Q: The target is a helix-turn-helix transcriptional regulator, or possibly one domain of it: MPIIVDIDVMLAKRKMPVGVLAEKVGITPANLAVLKNGRAKAVRFTTLEALCEVLECQPGDLLRWESADRSHTATPSAGGPHPAVPSTQPTPLES

The starting nanobody, numbered sequentially along its chain, is: QVQLQESGGGLVQAGGSLRLSCAASGSSGFIESIGWYRQAPGKQRELVAAIRGVSRKDYANSVKGRFTISRDNAANTVYLQMNSLKPEDTAVYYCNVKIDDFDGDEYDYWGQGTQVTVSS

Modelled complex:
Amino acid sequence: MPIIVDIDVMLAKRKMPVGVLAEKVGITPANLAVLKNGRAKAVRFTTLEALCEVLECQPGDLLRWESADRSHTATPSAGGPHPAVPSTQPTPLES
Amino acid sequence: QVQLQESGGGLVQAGGSLRLSCAASGSSGFIESIGWYRQAPGKQRELVAAIRGVSRKDYANSVKGRFTISRDNAANTVYLQMNSLKPEDTAVYYCNVKIDDFDGDEYDYWGQGTQVTVSS
Repeated sequence: MPIIVDIDVMLAKRKMPVGVLAEKVGITPANLAVLKNGRAKAVRFTTLEALCEVLECQPGDLLRWESADRSHTATPSAGGPHPAVPSTQPTPLES
Repeated sequence: QVQLQESGGGLVQAGGSLRLSCAASGSSGFIESIGWYRQAPGKQRELVAAIRGVSRKDYANSVKGRFTISRDNAANTVYLQMNSLKPEDTAVYYCNVKIDDFDGDEYDYWGQGTQVTVSS
């Protein structure tokens, strides 16, 4: 279950454009986007320190854990036990 | 890939001053540490001064009160102001950058070095 680095909430709360954060931290906007897009595999504590200092927050404001059973699971209808409806219903492509 | 350009070394008499500059270009990731190390003949390379993160500064005890590190993020440059220089400050001074590239590794880059010689 993933740990999420989420700086967008603090950017919004501080009304800080991402370019201003990038300048104050000393990173290009493209490299900062790695964090914003969830592509970071790790962050070092010094990176968190820098973000916390500029955004005036705590590491807990930037990090959250997201349970898989809350985030993306669509619950099938319990009343629909079986997709054995006539086989002529491929989900068309809707498209 | 980071490129480091050092300048400002030279020969100075004891009690004098020098200012070193290191310009970083081509950076990727986050610069988690930038600063200066030095190596005198026959000695191991030692930390002189570094900026960690945005503003936390570390100095070797032997230079505290005499050397000041600073950074200009817009120019992507770090400076070392060296005052009250002593012959024991004679060394090759190296710029160093440590990068967090968000992949679990720390990347370590070094400049070519600039000689500082303090004559008595």

Every structure and binding outcome here comes from computation, not measurement.

The first step is F30Y in the binder's CDR1, where Phe30 rests against target Val25, Thr47 and Ala50. Does it leave predicted affinity intact?

A: No, predicted affinity actually increases, and Tyr30 is carried forward. It keeps those contacts and adds target Ile27, while binder Glu32 gains a hydrogen bond to target Thr46. Some contacts are lost elsewhere, but tyrosine seems to fit this partly hydrophobic patch better.

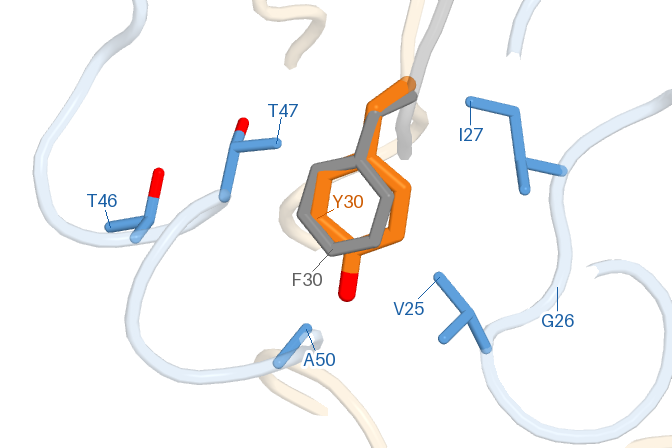
F30Y by target Val25, Ile27, Thr47 and Ala50, with the old side chain gray, the new one orange and the target blue. Here and below, any dashes link polar atoms that lie close in one sampled model; the text counts only contacts that most of the models share.

Q: Binder Lys98, in CDR3, has no consistent target contact. Does K98V raise, lower or preserve predicted binding?

A: It lowers it sharply, so Lys98 stays. Valine makes no consistent contact either, and the interface changes explain little. The lysine may support the loop's shape.

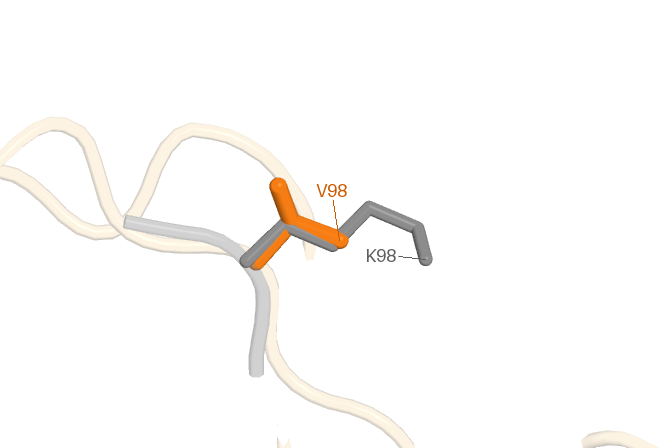
K98V, with no target residue close enough to show.

Q: Binder Glu32 forms a salt bridge with target Arg44 and a hydrogen bond with Thr46; binder Ser55, in CDR2, hydrogen-bonds to target Glu53. True or false: E32D with S55R changes predicted binding very little.

A: False; predicted binding deteriorates badly, and both are dropped. No reliable pose emerges. Aspartate may be too short, or arginine too bulky despite its complementary charge.

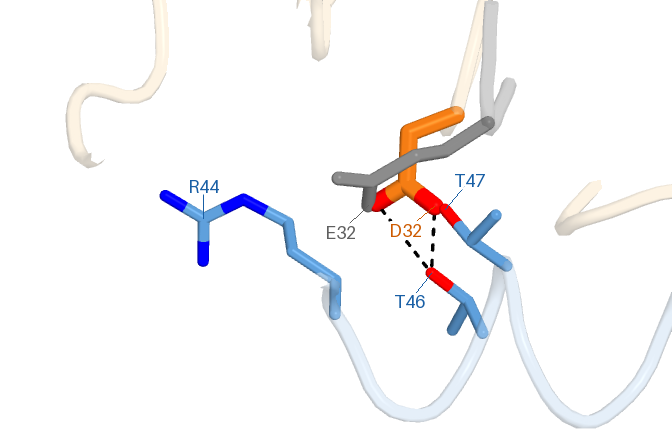
E32D near target Arg44, Thr46 and Thr47.

Q: Binder Gly29 hydrogen-bonds through its backbone to target Asn31, and Tyr30 lies on target Val25, Ile27, Thr47 and Ala50. How do G29L and Y30F alter the modelled interaction?

A: The modelled interaction is greatly diminished, and neither is kept. Phe30 holds the same patch, but Leu29 only grazes the target and loses the backbone bond. Leucine may disturb a turn suited to glycine, though undoing the tyrosine probably costs something too.

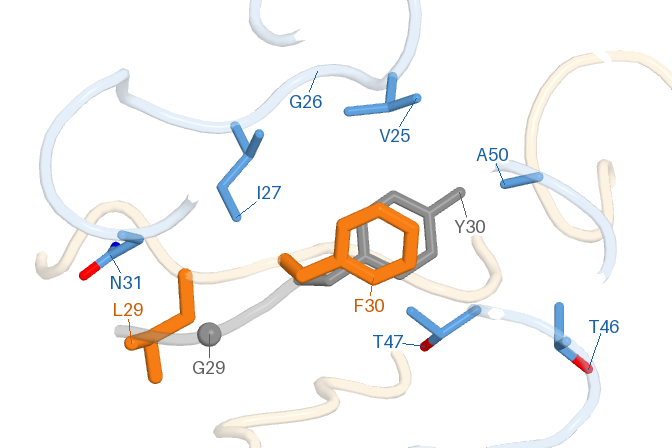
G29L and Y30F by target Val25, Ile27, Asn31 and Thr47.

Q: In CDR3, Phe102 sits against target Val34, Leu35 and Ala40, with backbone hydrogen bonds to Lys41 and Ala42. Binder Glu106 pairs with target Arg44. Do F102L and E106K leave predicted affinity intact?

A: No, predicted affinity drops steeply and the pose becomes uncertain, so both are discarded. Leucine offers less hydrophobic surface, and lysine would face another positive charge. Either could be responsible.

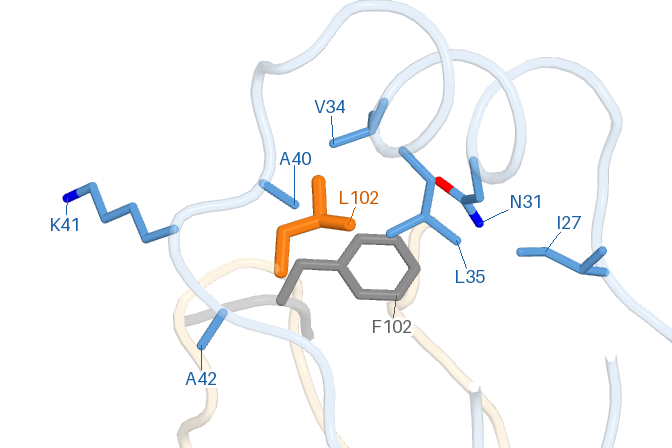
F102L, overlaid on the earlier pose, by target Val34, Leu35 and Ala40.

Q: Binder Tyr30 covers the target's Val25 patch, and binder Val54 touches target Ala50, Glu53 and Val54. Do Y30S and V54L raise, lower or preserve predicted binding?

A: They lower it greatly and are set aside. The model finds no convincing pose. Serine would leave the ring's patch uncovered, but leucine's different shape may also contribute.

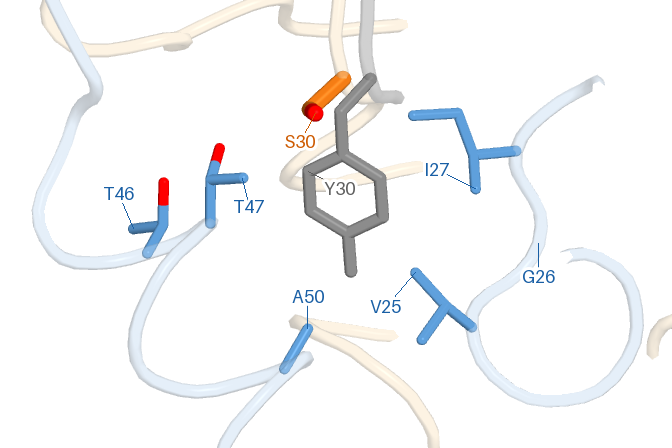
Y30S, overlaid on the earlier pose, by target Val25, Ile27, Thr47 and Ala50.

Q: Binder Gly29 still bonds to target Asn31, beside Tyr30 on its patch. True or false: G29D with Y30L changes predicted binding very little.

A: False; predicted binding deteriorates severely, and neither is retained. Asp29 does hydrogen-bond to target Asn31, but Leu30 reaches only Val25 and Ile27, losing Thr47 and Ala50. A ring seems needed to span the patch, although replacing glycine may also hurt.

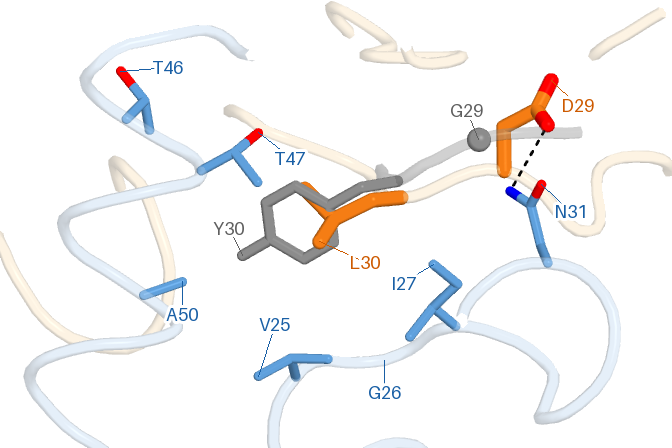
G29D and Y30L by target Val25, Ile27, Asn31, Thr47 and Ala50.

Q: Binder Asp103, in CDR3, just brushes target Lys41 and Ala42, while Tyr30 spans Val25 to Ala50. How do Y30F and D103G alter the modelled interaction?

A: The modelled interaction is diminished, so neither stays. Phe30 keeps the patch and adds target Thr46, while Gly103 remains marginal. Binder Glu32 loses its hydrogen bond to Thr46. Removing either the hydroxyl or an acid near target Lys41 could explain the decline.

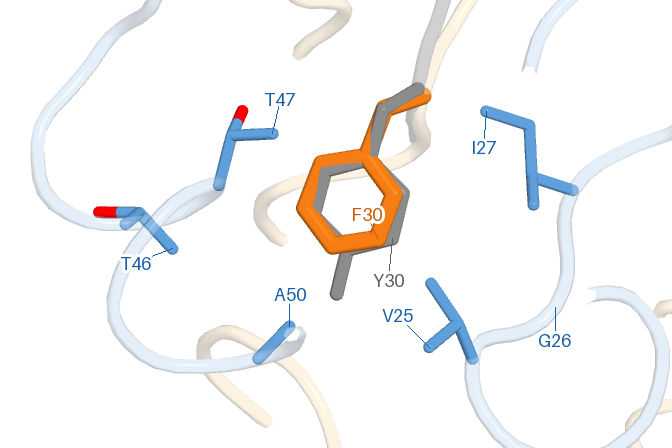
Y30F among target Val25, Ile27, Thr46, Thr47 and Ala50.

Q: Binder Ser55 hydrogen-bonds to target Glu53. Does S55Y leave predicted affinity intact?

A: No, predicted affinity drops sharply, with no dependable pose, and serine stays. Both side chains carry a hydroxyl, but tyrosine holds it much farther out on a bulky ring. This position probably needs a small donor.

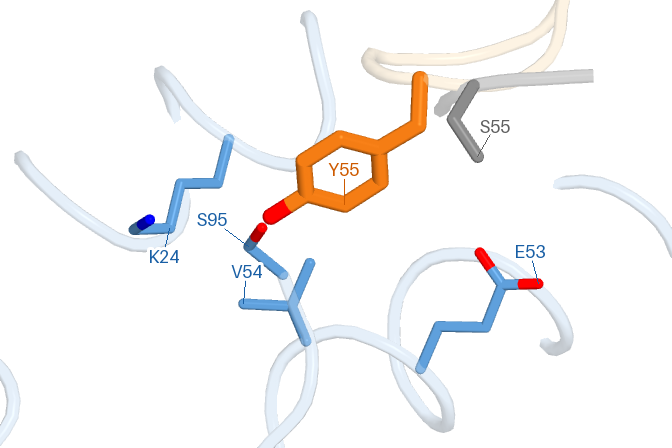
S55Y near target Lys24, Glu53 and Val54.

Q: Binder Arg52 and Asp58, in CDR2, have no consistent target contacts. Do R52Y and D58E raise, lower or preserve predicted binding?

A: They raise it, and both join the best design so far. Tyr52 grazes target Thr46 and Glu49, while Glu58 makes no consistent contact. A few contacts disappear, but binder Tyr30 gains a hydrogen bond to the backbone of target Val25, and binder Arg56 regains a salt bridge with target Glu49. The benefit may be indirect, and neither mutation can take sole credit.

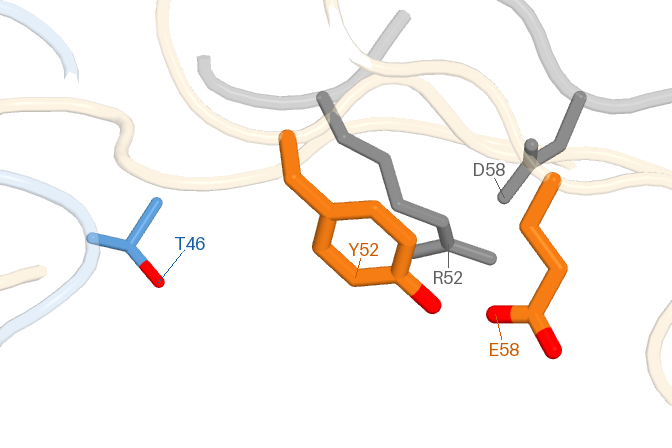
R52Y and D58E, with target Thr46.

Q: Binder Tyr30 now bonds to the backbone of target Val25 and packs against Val25, Gly26, Ile27, Thr47 and Ala50. True or false: Y30F alone changes predicted binding very little.

A: False; predicted binding deteriorates, so tyrosine stays. Phe30 loses the hydrogen bond and the Gly26 contact, and binder Glu32 loses its bond to target Thr46. This isolates the hydroxyl, which appears to help position the ring and its loop.

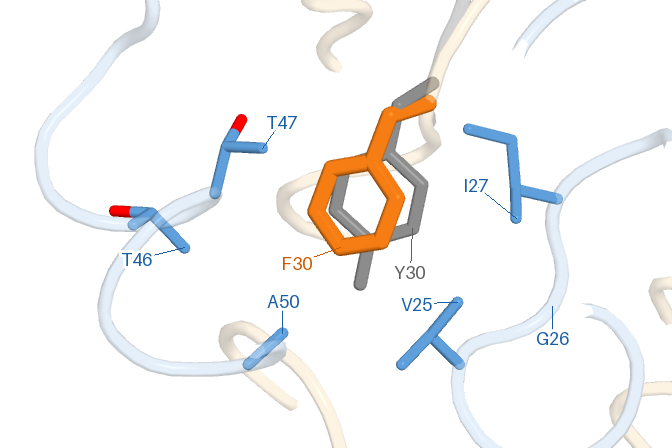
Y30F beside target Val25, Gly26, Ile27, Thr47 and Ala50.

Q: Binder Ser28, in CDR1, lightly touches target Asn31, and Tyr30 bonds to target Val25. How do S28I and Y30F alter the modelled interaction?

A: The modelled interaction is greatly diminished, and both are rejected. Ile28 makes a backbone bond to Asn31, but binder Gly29 loses its own, and the tyrosine's bond goes too. The fall exceeds that of Y30F alone, suggesting that branched isoleucine shifts the loop unfavorably.

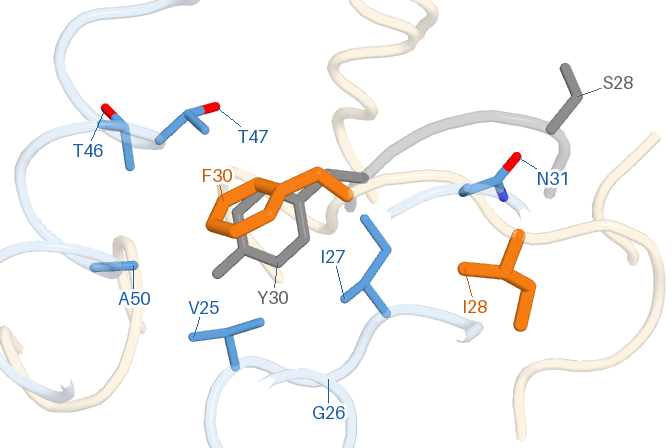
S28I and Y30F by target Val25, Ile27 and Asn31.

Q: Binder Ser28 skims target Asn31, and Ser55 bonds to target Glu53. Do S28G and S55Q leave predicted affinity intact?

A: No, predicted affinity drops a long way, and both serines remain. Gly28 gains a backbone bond to Asn31, but Gln55 scarcely meets Glu53. That fits a preference for a short donor at 55, though added flexibility at 28 could also matter.

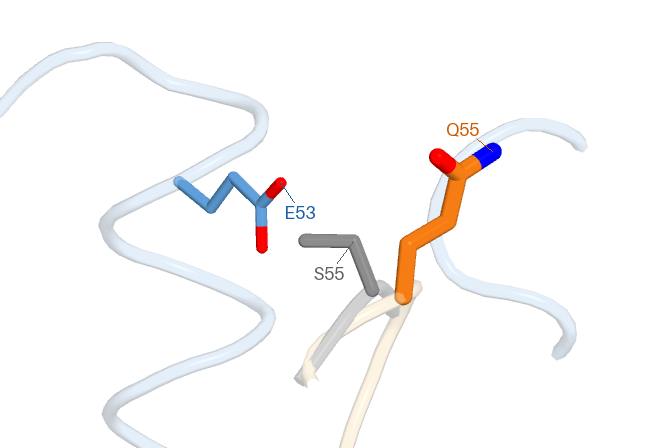
S55Q beside target Glu53.

Q: In CDR3, Asp100 hydrogen-bonds to target Thr47 and the backbone of Arg44. Phe102 nestles among target Asn31, Val34, Leu35 and Ala40. Do D100H and F102Y raise, lower or preserve predicted binding?

A: They lower it drastically, leaving no trustworthy pose, and neither is kept. Histidine may fail to replace aspartate's compact hydrogen bonding, or tyrosine's hydroxyl may fit poorly in a largely hydrophobic site.

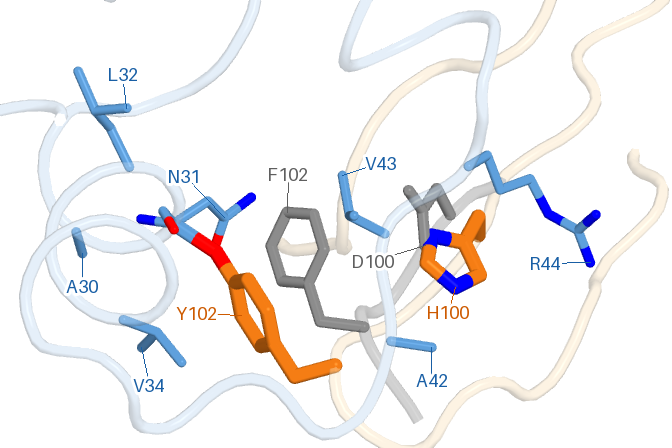
D100H and F102Y near target Asn31, Val34, Ala42 and Arg44.

Q: Binder Gly53, in CDR2, is in faint contact with target Thr46 and Ala50, and Tyr30 holds the Val25 patch. True or false: Y30M with G53R changes predicted binding very little.

A: False; predicted binding deteriorates heavily, and both are discarded. The pose is unresolved. Methionine lacks both ring and hydroxyl, while arginine may crowd a spot where glycine fits.

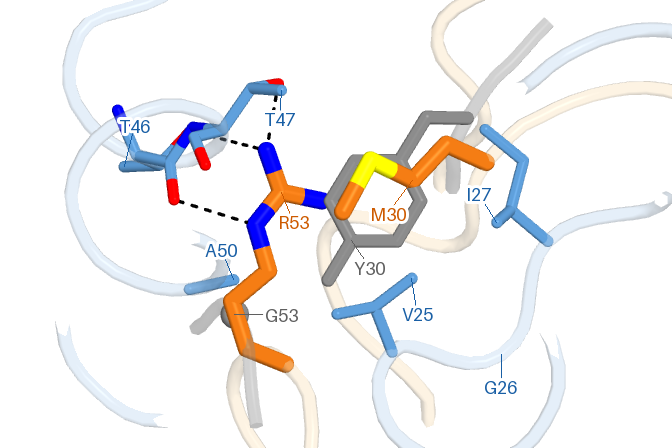
Y30M and G53R by target Val25, Thr46, Thr47 and Ala50.

Q: Binder Val54 rests on target Ala50 and Glu53. How does V54I alter the modelled interaction?

A: The modelled interaction is diminished, so valine stays. Isoleucine adds contacts with target Val25 and Val54, but binder Tyr30 loses its backbone bond to Val25. The extra bulk may nudge the tyrosine out of position.

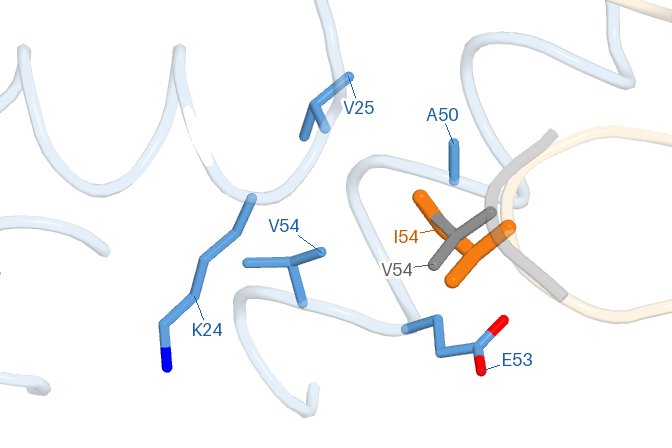
V54I by target Val25, Ala50, Glu53 and Val54.

Q: Binder Ser33, in CDR1, has no consistent target contact, and Asp105, in CDR3, grazes target Arg44. Do S33T and D105N leave predicted affinity intact?

A: No, predicted affinity actually increases, and both are carried forward. Thr33 brushes target Thr46, and Asn105 still only grazes Arg44. Binder Asp103 gains a salt bridge with target Lys41, and framework Asn73 bonds to the backbone of target Glu23. The loops may settle better, but the two mutations' contributions cannot be separated.

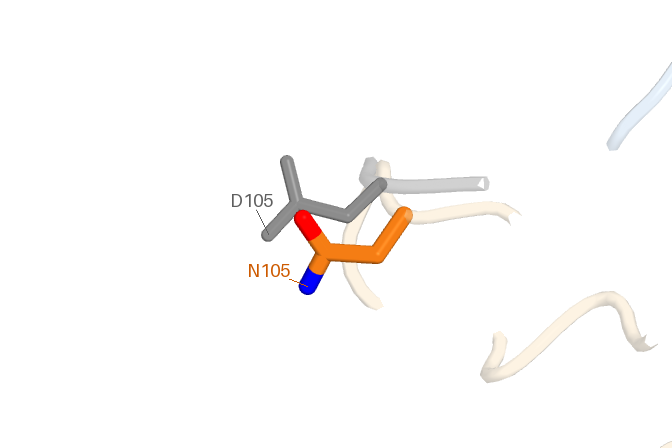
D105N, with no target residue near enough to show.

Q: Binder Tyr52 skims target Thr46 and Glu49, and Gly104, in CDR3, skims target Ala42. Do Y52T and G104K raise, lower or preserve predicted binding?

A: They lower it, and neither is kept. Thr52 packs against Thr46, while Lys104 finds no consistent partner. Binder Glu106 loses its salt bridge with target Arg44, and Glu32 its bond to Thr46. Lysine may disturb CDR3 near a positively charged surface, though losing the tyrosine could contribute.

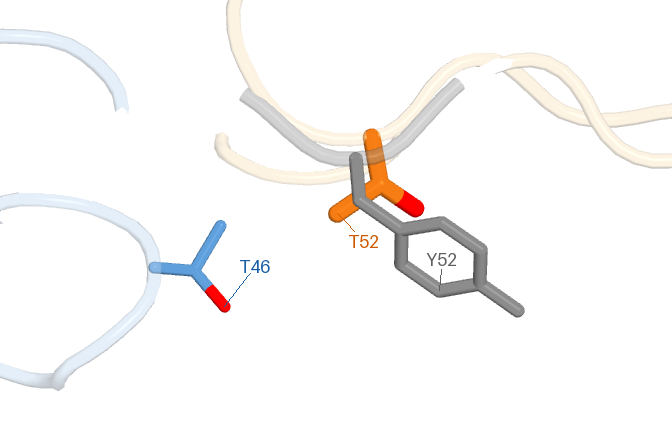
Y52T beside target Thr46.

Q: Which design is best overall, and what does this target want?

A: The best carries F30Y, S33T, R52Y, D58E and D105N. It is predicted to bind far better than the start, with a confidently modelled interface: QVQLQESGGGLVQAGGSLRLSCAASGSSGYIETIGWYRQAPGKQRELVAAIYGVSRKEYANSVKGRFTISRDNAANTVYLQMNSLKPEDTAVYYCNVKIDDFDGNEYDYWGQGTQVTVSS

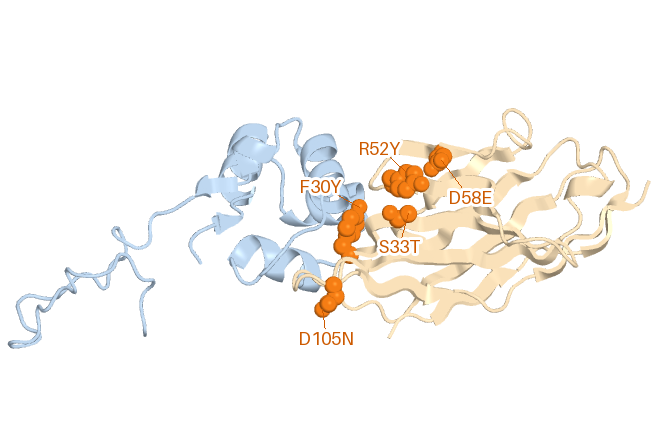
The final complex, with the target pale blue, the binder pale orange and the changed side chains as orange spheres.

The predictions favor two aromatic anchors on the binder. Tyr30 covers target Val25, Ile27, Thr47 and Ala50 and bonds to the Val25 backbone. Phe102 lies against target Val34, Leu35 and Ala40, though it is only ever changed alongside another residue.

Around them, the modelled interface uses binder acids: Glu32 at target Thr46, Asp100 at Arg44 and Thr47, Asp103 at Lys41, and Glu106 at Arg44. Binder Arg56 pairs with target Glu49, while Gly29 and Asn73 add hydrogen bonds near the Tyr30 patch. The predictions also favor compact residues facing target Ala50 and Glu53, namely valine at binder position 54 and serine at 55.

They argue against enlarging those two positions, removing Tyr30's hydroxyl or replacing Lys98 with valine. More tentatively, since the evidence comes from paired mutations, they disfavor replacing the binder's glycines at 29, 53 and 104 or adding lysine to CDR3 near the target's Lys41 and Arg44.